Scientist: What surface does this minibinder cover on its target, a putative cation efflux system protein from Nocardioides?

Colleague: An exposed strand edge and the helix beside it. Every structure and binding outcome here is a computational prediction, not a measurement.

Scientist: The target sequence is: MLDAQYLRLRWIGHRISAEAGILVDADLNLDTAHNIAHDVENRLFNDIPMLSGATIHVSPLPPVCRGKSNRTVHVG

The starting binder is: GERTLEVEFYADPRKGRLTLTIRAGDRVYTRRFKLKSPKGFDILIAFAARIARAGPPAFAKAAKSAEESEWDRLLEKILAD

Structure prediction before any mutation:
Amino acid sequence: MLDAQYLRLRWIGHRISAEAGILVDADLNLDTAHNIAHDVENRLFNDIPMLSGATIHVSPLPPVCRGKSNRTVHVG
Amino acid sequence: GERTLEVEFYADPRKGRLTLTIRAGDRVYTRRFKLKSPKGFDILIAFAARIARAGPPAFAKAAKSAEESEWDRLLEKILAD
């Protein structure tokens, strides 16, 4: 159901900035997709030491983006 | 400060394959793994956490080496089960 497309970590001094792309079922409603993105963000902060920021990009699975841009969900 | 380490995991879920790219100084190292589990994200986080705990100093020696075997040995140590 949830799958990862990528996870990138960049060190800035002693801190880490993370960016992740996740793939969710295309049939999920927006509230569920938002909650999944929020859970991913929480897991990154809980598990990766020195993490100071994270951005989660959400895309449908299977890829329905036929050369189009990914959809992005930001958790505030 | 300047960036000293960048790590990227990219998953191909159709192939069950993970590509790890590490940029340390002027060196770029790439390694591919087979993923036998549908829980690719859990593996990404576990690997990322282990690398983050090791931190940039752990990669300093490998970044100066011309030999990819130095990188292989380091990652084996860091990512060991």

How do they meet?

Colleague: The binder's first strand forms backbone hydrogen bonds with target Gln5, Leu7, Leu9 and Trp11. Its first helix lies against target Val40, Arg43, Leu44, Asp47 and Pro49.

Scientist: Each step mutates the incumbent, the best binder so far. Take lysine in place of Pro38, which has no steady contact, and tryptophan in place of Ala48, which grazes target Leu7, Leu9 and Ile48. What happens to affinity?

Colleague: Predicted affinity falls sharply, and no reliable pose emerges. Tryptophan may be too bulky for that space, though the lysine could contribute.

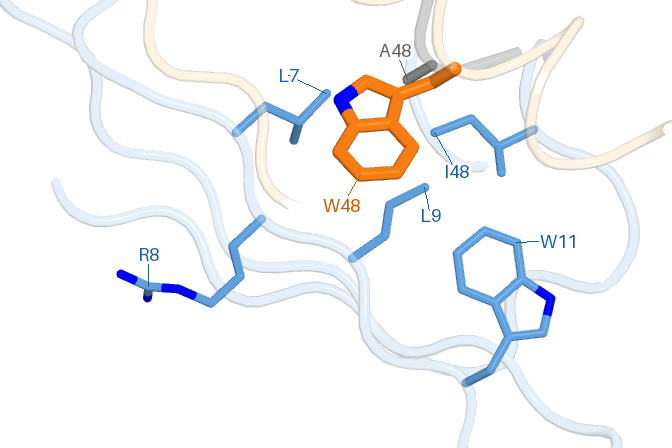
Tryptophan in place of Ala48 near target Leu7, Leu9 and Ile48, with the old side chain gray, the new orange and target residues blue. In every panel, a dashed line is a polar contact in that particular model; the text counts only contacts that most of the models share.

Scientist: Arginine in place of Lys34, which has no lasting contact, and proline in place of Gly40, which brushes target Asp3: keep or drop?

Colleague: Keep; predicted binding improves, making this the incumbent. Unchanged contacts leave the gain unexplained, though proline might stiffen the start of the helix.

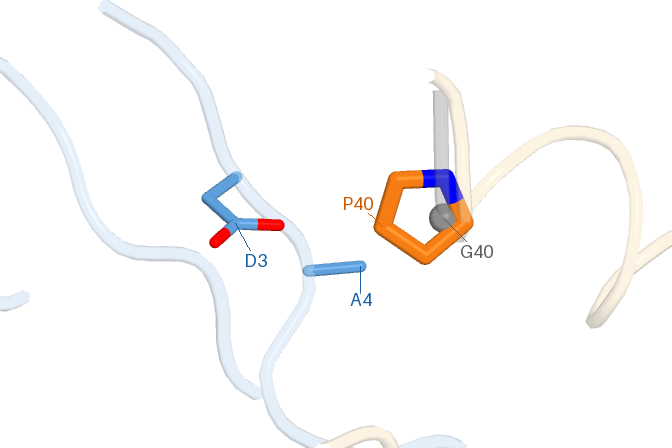
Proline in place of Gly40, near target Asp3 and Ala4.

Scientist: Consider tyrosine in place of both Ala11, backbone-bonded to target Gln5, and Ala48, against target Leu9. Does the grip weaken or strengthen?

Colleague: The modelled grip weakens greatly. Tyr11 retains the bond and Tyr48 reaches target Leu7, Leu9 and Ile48, but binder Arg53 leaves target Pro49. Again, a large ring at 48 may crowd the interface.

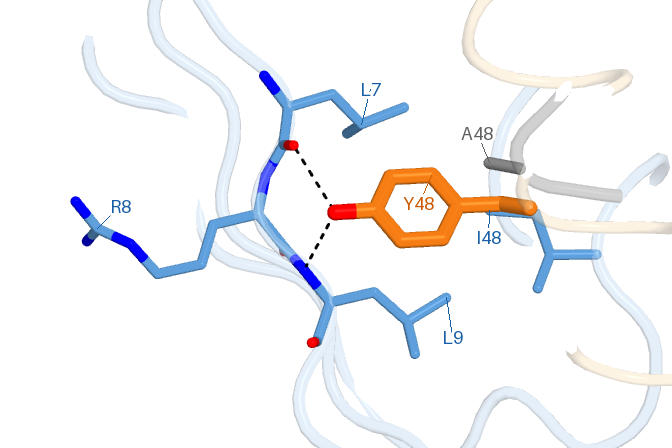
Tyrosine in place of Ala48, near target Leu7, Leu9 and Ile48.

Scientist: Val7 bonds to target Leu9 and touches Trp11; Ile45 rests on target Arg43, Leu44 and Asp47. How does affinity respond to asparagine in place of Val7 and threonine in place of Ile45?

Colleague: Predicted affinity holds steady, so the incumbent stays. Thr45 retains only target Asp47. The strand slips, pairing Asn7 with target Trp11 and Phe9 with target Leu9; these replacement bonds may offset those lost.

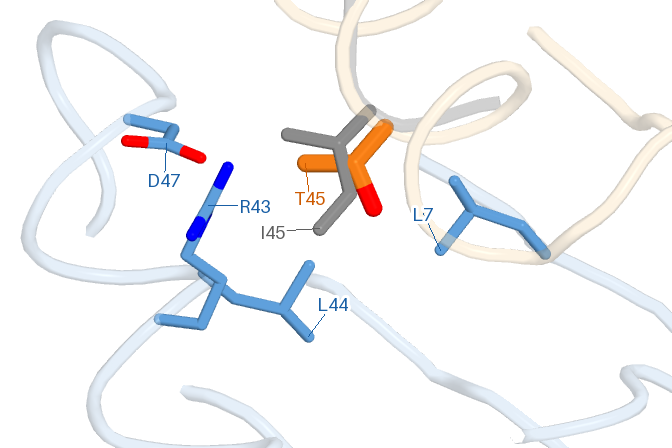
Threonine in place of Ile45, near target Arg43, Leu44 and Asp47.

Scientist: At those same sites, take leucine in place of Val7 and lysine in place of Ile45. Add alanine in place of Gly55, which skims target Trp11, and leucine in place of Pro56, which presses against it. Worth keeping?

Colleague: Drop it; predicted binding suffers badly. Lys45 forms a salt bridge with target Asp47 and Leu56 still meets target Trp11, but Ala55 loses contact and the strand slips. Slipping was tolerated before, so the cause is unclear.

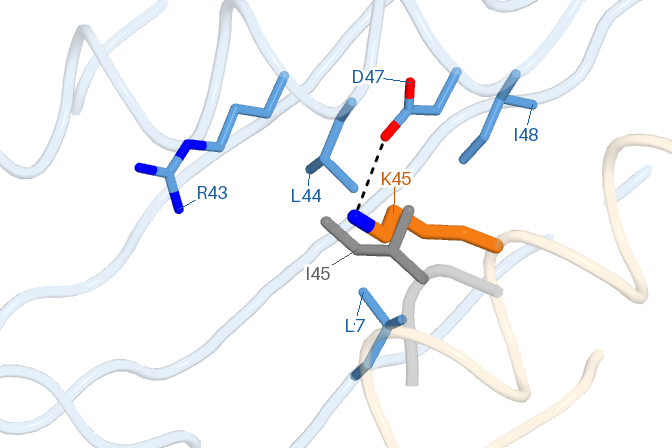
Lysine in place of Ile45, near target Leu44, Asp47 and Ile48.

Scientist: Leu5 and Phe9 pair with target Trp11 and Leu7, while Ala52 touches target Pro49. How is the grip with tryptophan in place of Leu5, tyrosine in place of Phe9, serine in place of Ala52 and methionine in place of the helix contact Ile45?

Colleague: Much weaker, as modelled. The backbone bonds survive and Met45 keeps isoleucine's partners, but Ser52 merely grazes its neighbors and binder Arg53 leaves target Pro49. A polar serine may suit that greasy patch poorly, though the mutations cannot be separated.

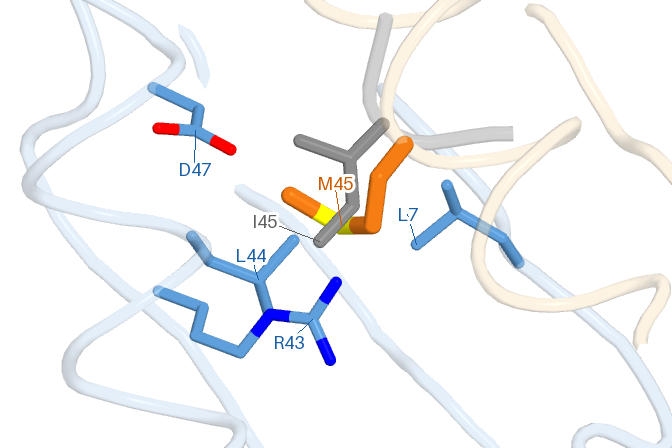
Methionine in place of Ile45, near target Arg43, Leu44 and Asp47.

Scientist: Take serine in place of Gly1, proline in place of Thr4, threonine in place of Ser65 and glycine in place of Pro40. Only Pro40 touches the target, lightly, at Asp3. What does that do to affinity?

Colleague: It lowers predicted affinity. Pro4 brushes target Gly13, and Gly40 makes no steady contact. The loss fits proline helping at 40, without isolating it.

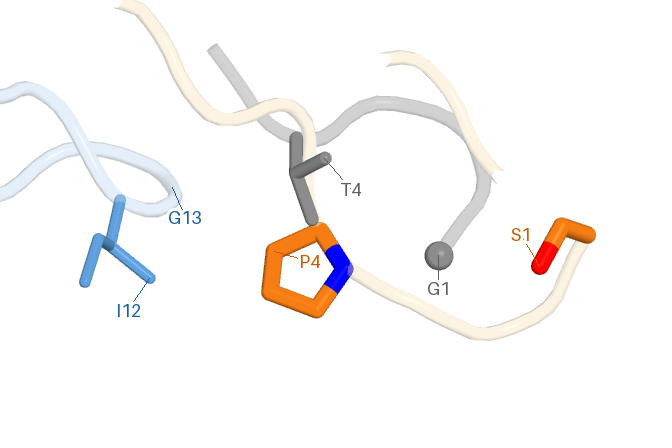
Proline in place of Thr4 and serine in place of Gly1, with target Ile12 and Gly13 and the old binder laid onto the new pose.

Scientist: Glu6 touches target Arg10, Pro13 target Asp3, and Val7 and Pro56 target Trp11. Would you keep tryptophan in place of Glu6, leucine in place of Val7, arginine in place of Pro13 and isoleucine in place of Pro56?

Colleague: No; computed binding suffers. Yet Trp6 adds target Arg8, Leu7 packs against target Leu9, Arg13 forms a salt bridge with target Asp3, and Ile56 retains its contact. Perhaps losing proline's rigidity at 56 outweighs these additions.

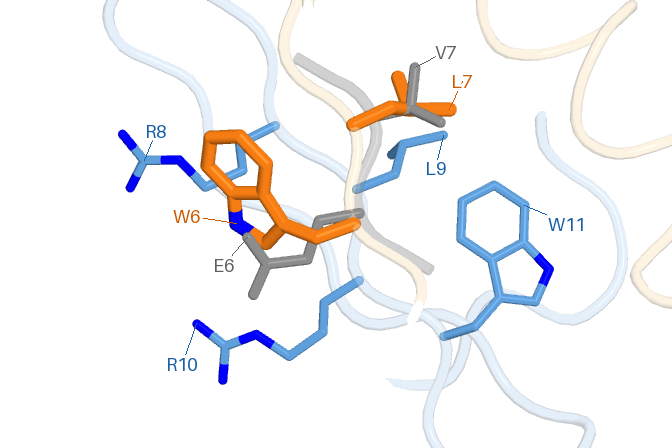
Leucine in place of Val7 and tryptophan in place of Glu6, beside target Arg8, Leu9, Arg10 and Trp11.

Scientist: Does the grip change with leucine in place of Phe41, which covers target Ala4 and Val40, and histidine in place of Leu44, which touches target Leu7?

Colleague: The predicted grip is essentially unchanged, and the incumbent stands. Leu41 covers the same residues, while His44 adds target Ala4 and Tyr6. An aromatic ring seems unnecessary at 41.

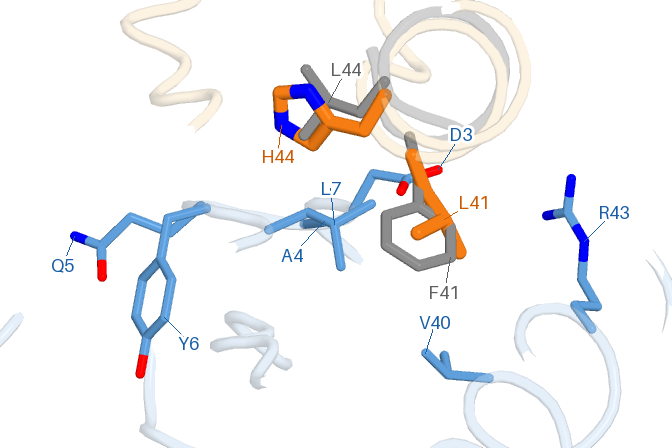
Leucine in place of Phe41 and histidine in place of Leu44, near target Ala4, Tyr6, Leu7 and Val40.

Scientist: What about affinity with arginine in place of Tyr10, which touches target Gln5, and alanine in place of Asp42, salt-bridged to target Arg43?

Colleague: Predicted affinity rises, giving a new incumbent. Arg10 lies against target Tyr6, despite the like charge of target Arg8 nearby. The salt bridge disappears, and binder Phe41 now meets target Arg43. That packing may be worth more than a charge pair competing with water.

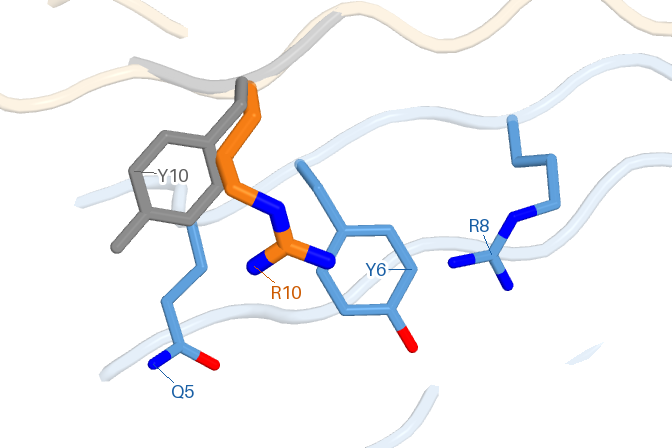
Arginine in place of Tyr10, beside target Gln5, Tyr6 and Arg8.

Scientist: Keep or drop tyrosine in place of Phe41, against target Ala4, Val40 and Arg43, with methionine in place of Pro56, against target Trp11?

Colleague: Drop; modelled binding suffers. Both retain their partners, so contacts offer no explanation. Every replacement of Pro56 so far accompanies a loss, though the added hydroxyl could also cost something.

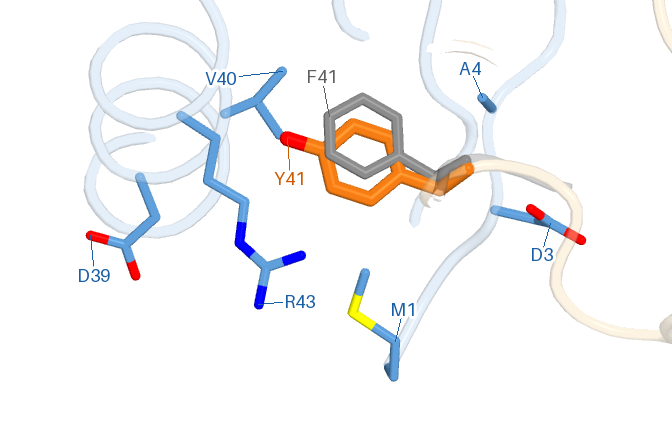
Tyrosine in place of Phe41, near target Ala4, Val40 and Arg43.

Scientist: And the grip with valine in place of Leu5, on target Trp11, and leucine in place of Phe41, on that same three-residue patch?

Colleague: Predicted to be about the same, so neither carries forward. Val5 holds its bond and packing, while Leu41 gives up target Arg43. Smaller hydrophobic side chains apparently suffice.

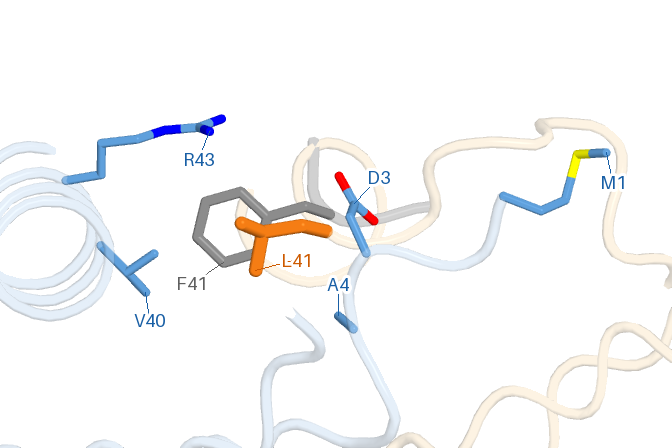
Leucine in place of Phe41, near target Ala4, Val40 and Arg43.

Scientist: Combine that leucine in place of Phe41 with isoleucine in place of Ala11, bonded to target Gln5; arginine in place of Pro13, grazing target Asp3; and glycine in place of Ala66, without steady contact. How does affinity respond?

Colleague: It rises in the prediction, and all four enter the incumbent. Ile11 adds packing against target Ala4, Arg13 forms a salt bridge with target Asp3, and Leu41 again releases target Arg43. The first two are plausible contributors, though Arg13 also appeared in a losing step.

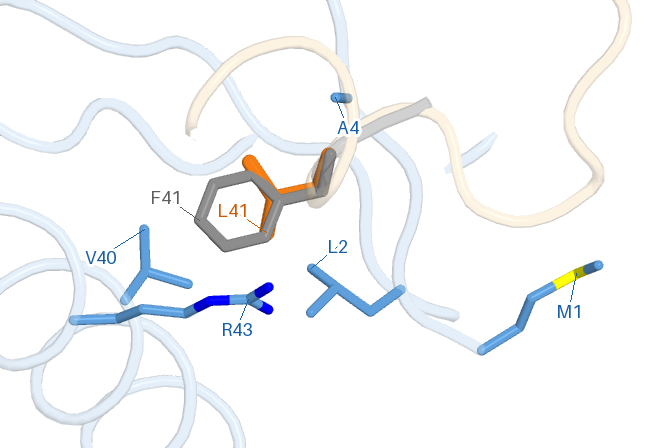
Leucine in place of Phe41, with target Leu2, Ala4, Val40 and Arg43.

Scientist: Glu6 touches target Arg8, Phe9 pairs with target Leu7, Arg13 holds target Asp3, and Pro40 skims target Asp3 and Ala4. Would you keep histidine in place of Glu6, isoleucine in place of Phe9, leucine in place of Arg13 and glutamate in place of Pro40?

Colleague: No; predicted binding suffers severely, with no trustworthy pose. Removing a positive charge and adding a negative one near target Asp3 may be partly responsible.

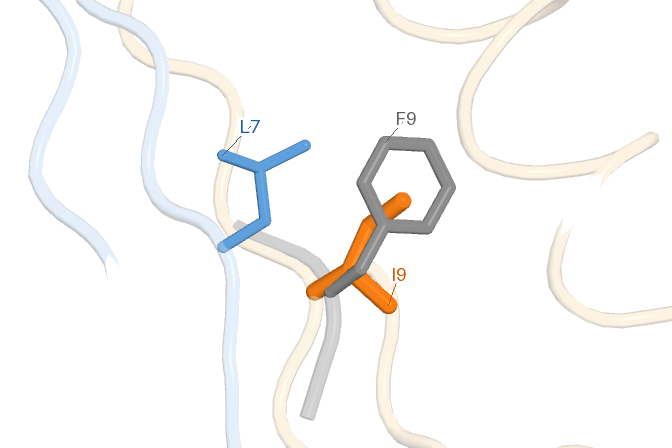
Isoleucine in place of Phe9, beside target Leu7.

Scientist: Leu5 lies on target Trp11, Glu6 and Glu8 on target Arg8, and Ile11 on target Ala4. How does the grip fare with alanine in place of Leu5, asparagine in place of Glu6, aspartate in place of Glu8 and leucine in place of Ile11?

Colleague: The computed grip weakens. Ala5 still touches target Trp11 and Asp8 preserves the salt bridge, but Asn6 loses target Arg8 and Leu11 loses target Ala4. Target Tyr6 also loses binder contacts, suggesting looser packing along the strand.

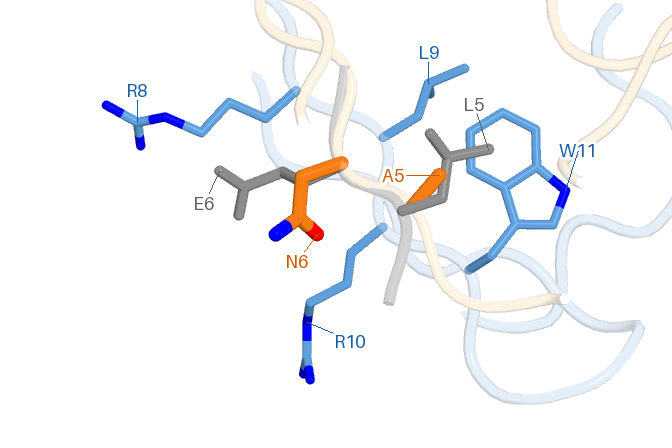
Alanine in place of Leu5 and asparagine in place of Glu6, beside target Arg8, Arg10 and Trp11.

Scientist: Neither Lys39 nor Glu70 has a steady target contact. Does affinity move with aspartate in place of Lys39 and alanine in place of Glu70?

Colleague: Predicted affinity holds steady; the incumbent remains. Asp39 only brushes target Arg43 and Ala70 stays clear, so both are probably too peripheral to matter.

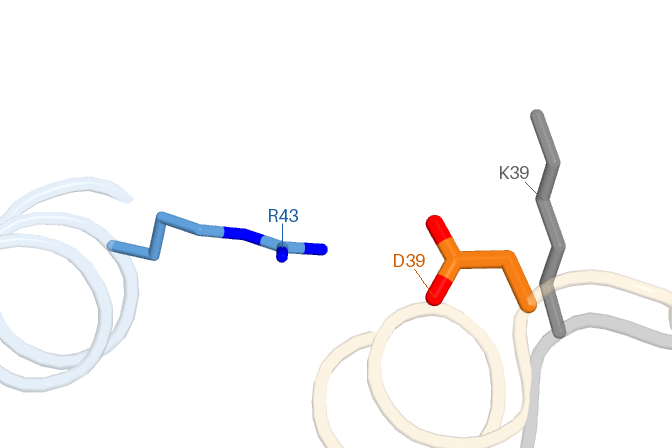
Aspartate in place of Lys39, near target Arg43.

Scientist: Keep or drop glutamine in place of Glu6, against target Arg8, with leucine in place of Ala42, just reaching target Arg43?

Colleague: Either way; predicted binding doesn't shift, so the incumbent stays. Both retain those contacts, suggesting that position 6 needs no negative charge.

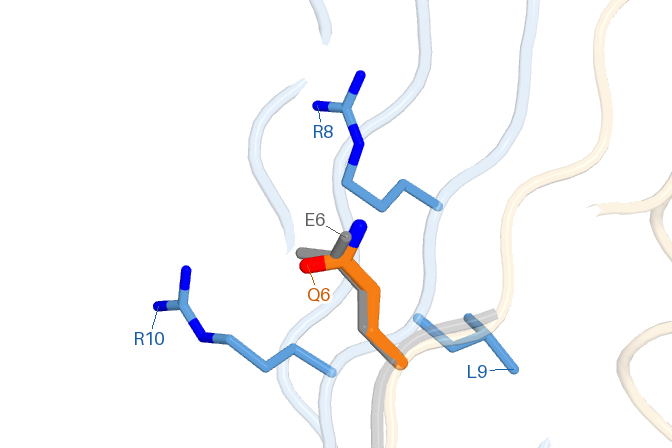
Glutamine in place of Glu6, beside target Arg8, Leu9 and Arg10.

Scientist: Which design is best overall?

Colleague: The one carrying Arg10, Ile11, Arg13, Arg34, Pro40, Leu41, Ala42 and Gly66. It has a confidently modelled interface and is predicted to bind far better than the start.

Its sequence is: GERTLEVEFRIDRRKGRLTLTIRAGDRVYTRRFRLKSPKPLAILIAFAARIARAGPPAFAKAAKSGEESEWDRLLEKILAD

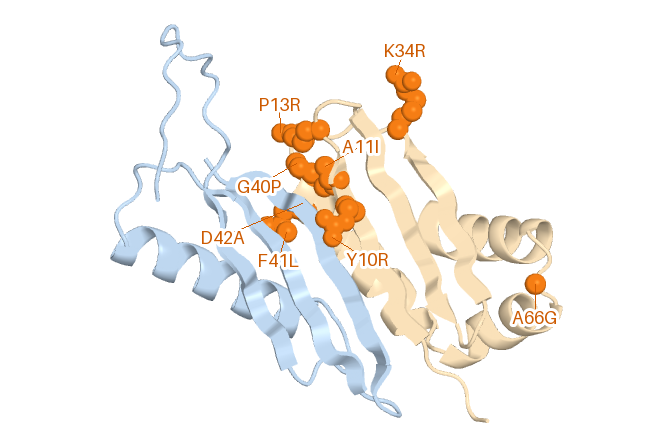
The whole final complex, with the target pale blue, the binder pale orange and side chains differing from the start as orange spheres.

Scientist: So what does this target want?

Colleague: The predictions favor backbone pairing through binder positions 5, 7, 9 and 11, with modest hydrophobic side chains against target Trp11 and isoleucine at 11 reaching target Ala4. They favor an acid at binder 8 for target Arg8, arginine at 10 against target Tyr6, and arginine at 13 for target Asp3.

In the binder's helices, they favor leucine or phenylalanine at 41, isoleucine at 45, alanine at 48 and 52, and proline at 40 and 56. The salt bridge from 42 appears dispensable. Avoid large rings at 48, long side chains at 45 and replacing either proline, remembering that these lessons all come from combined mutations.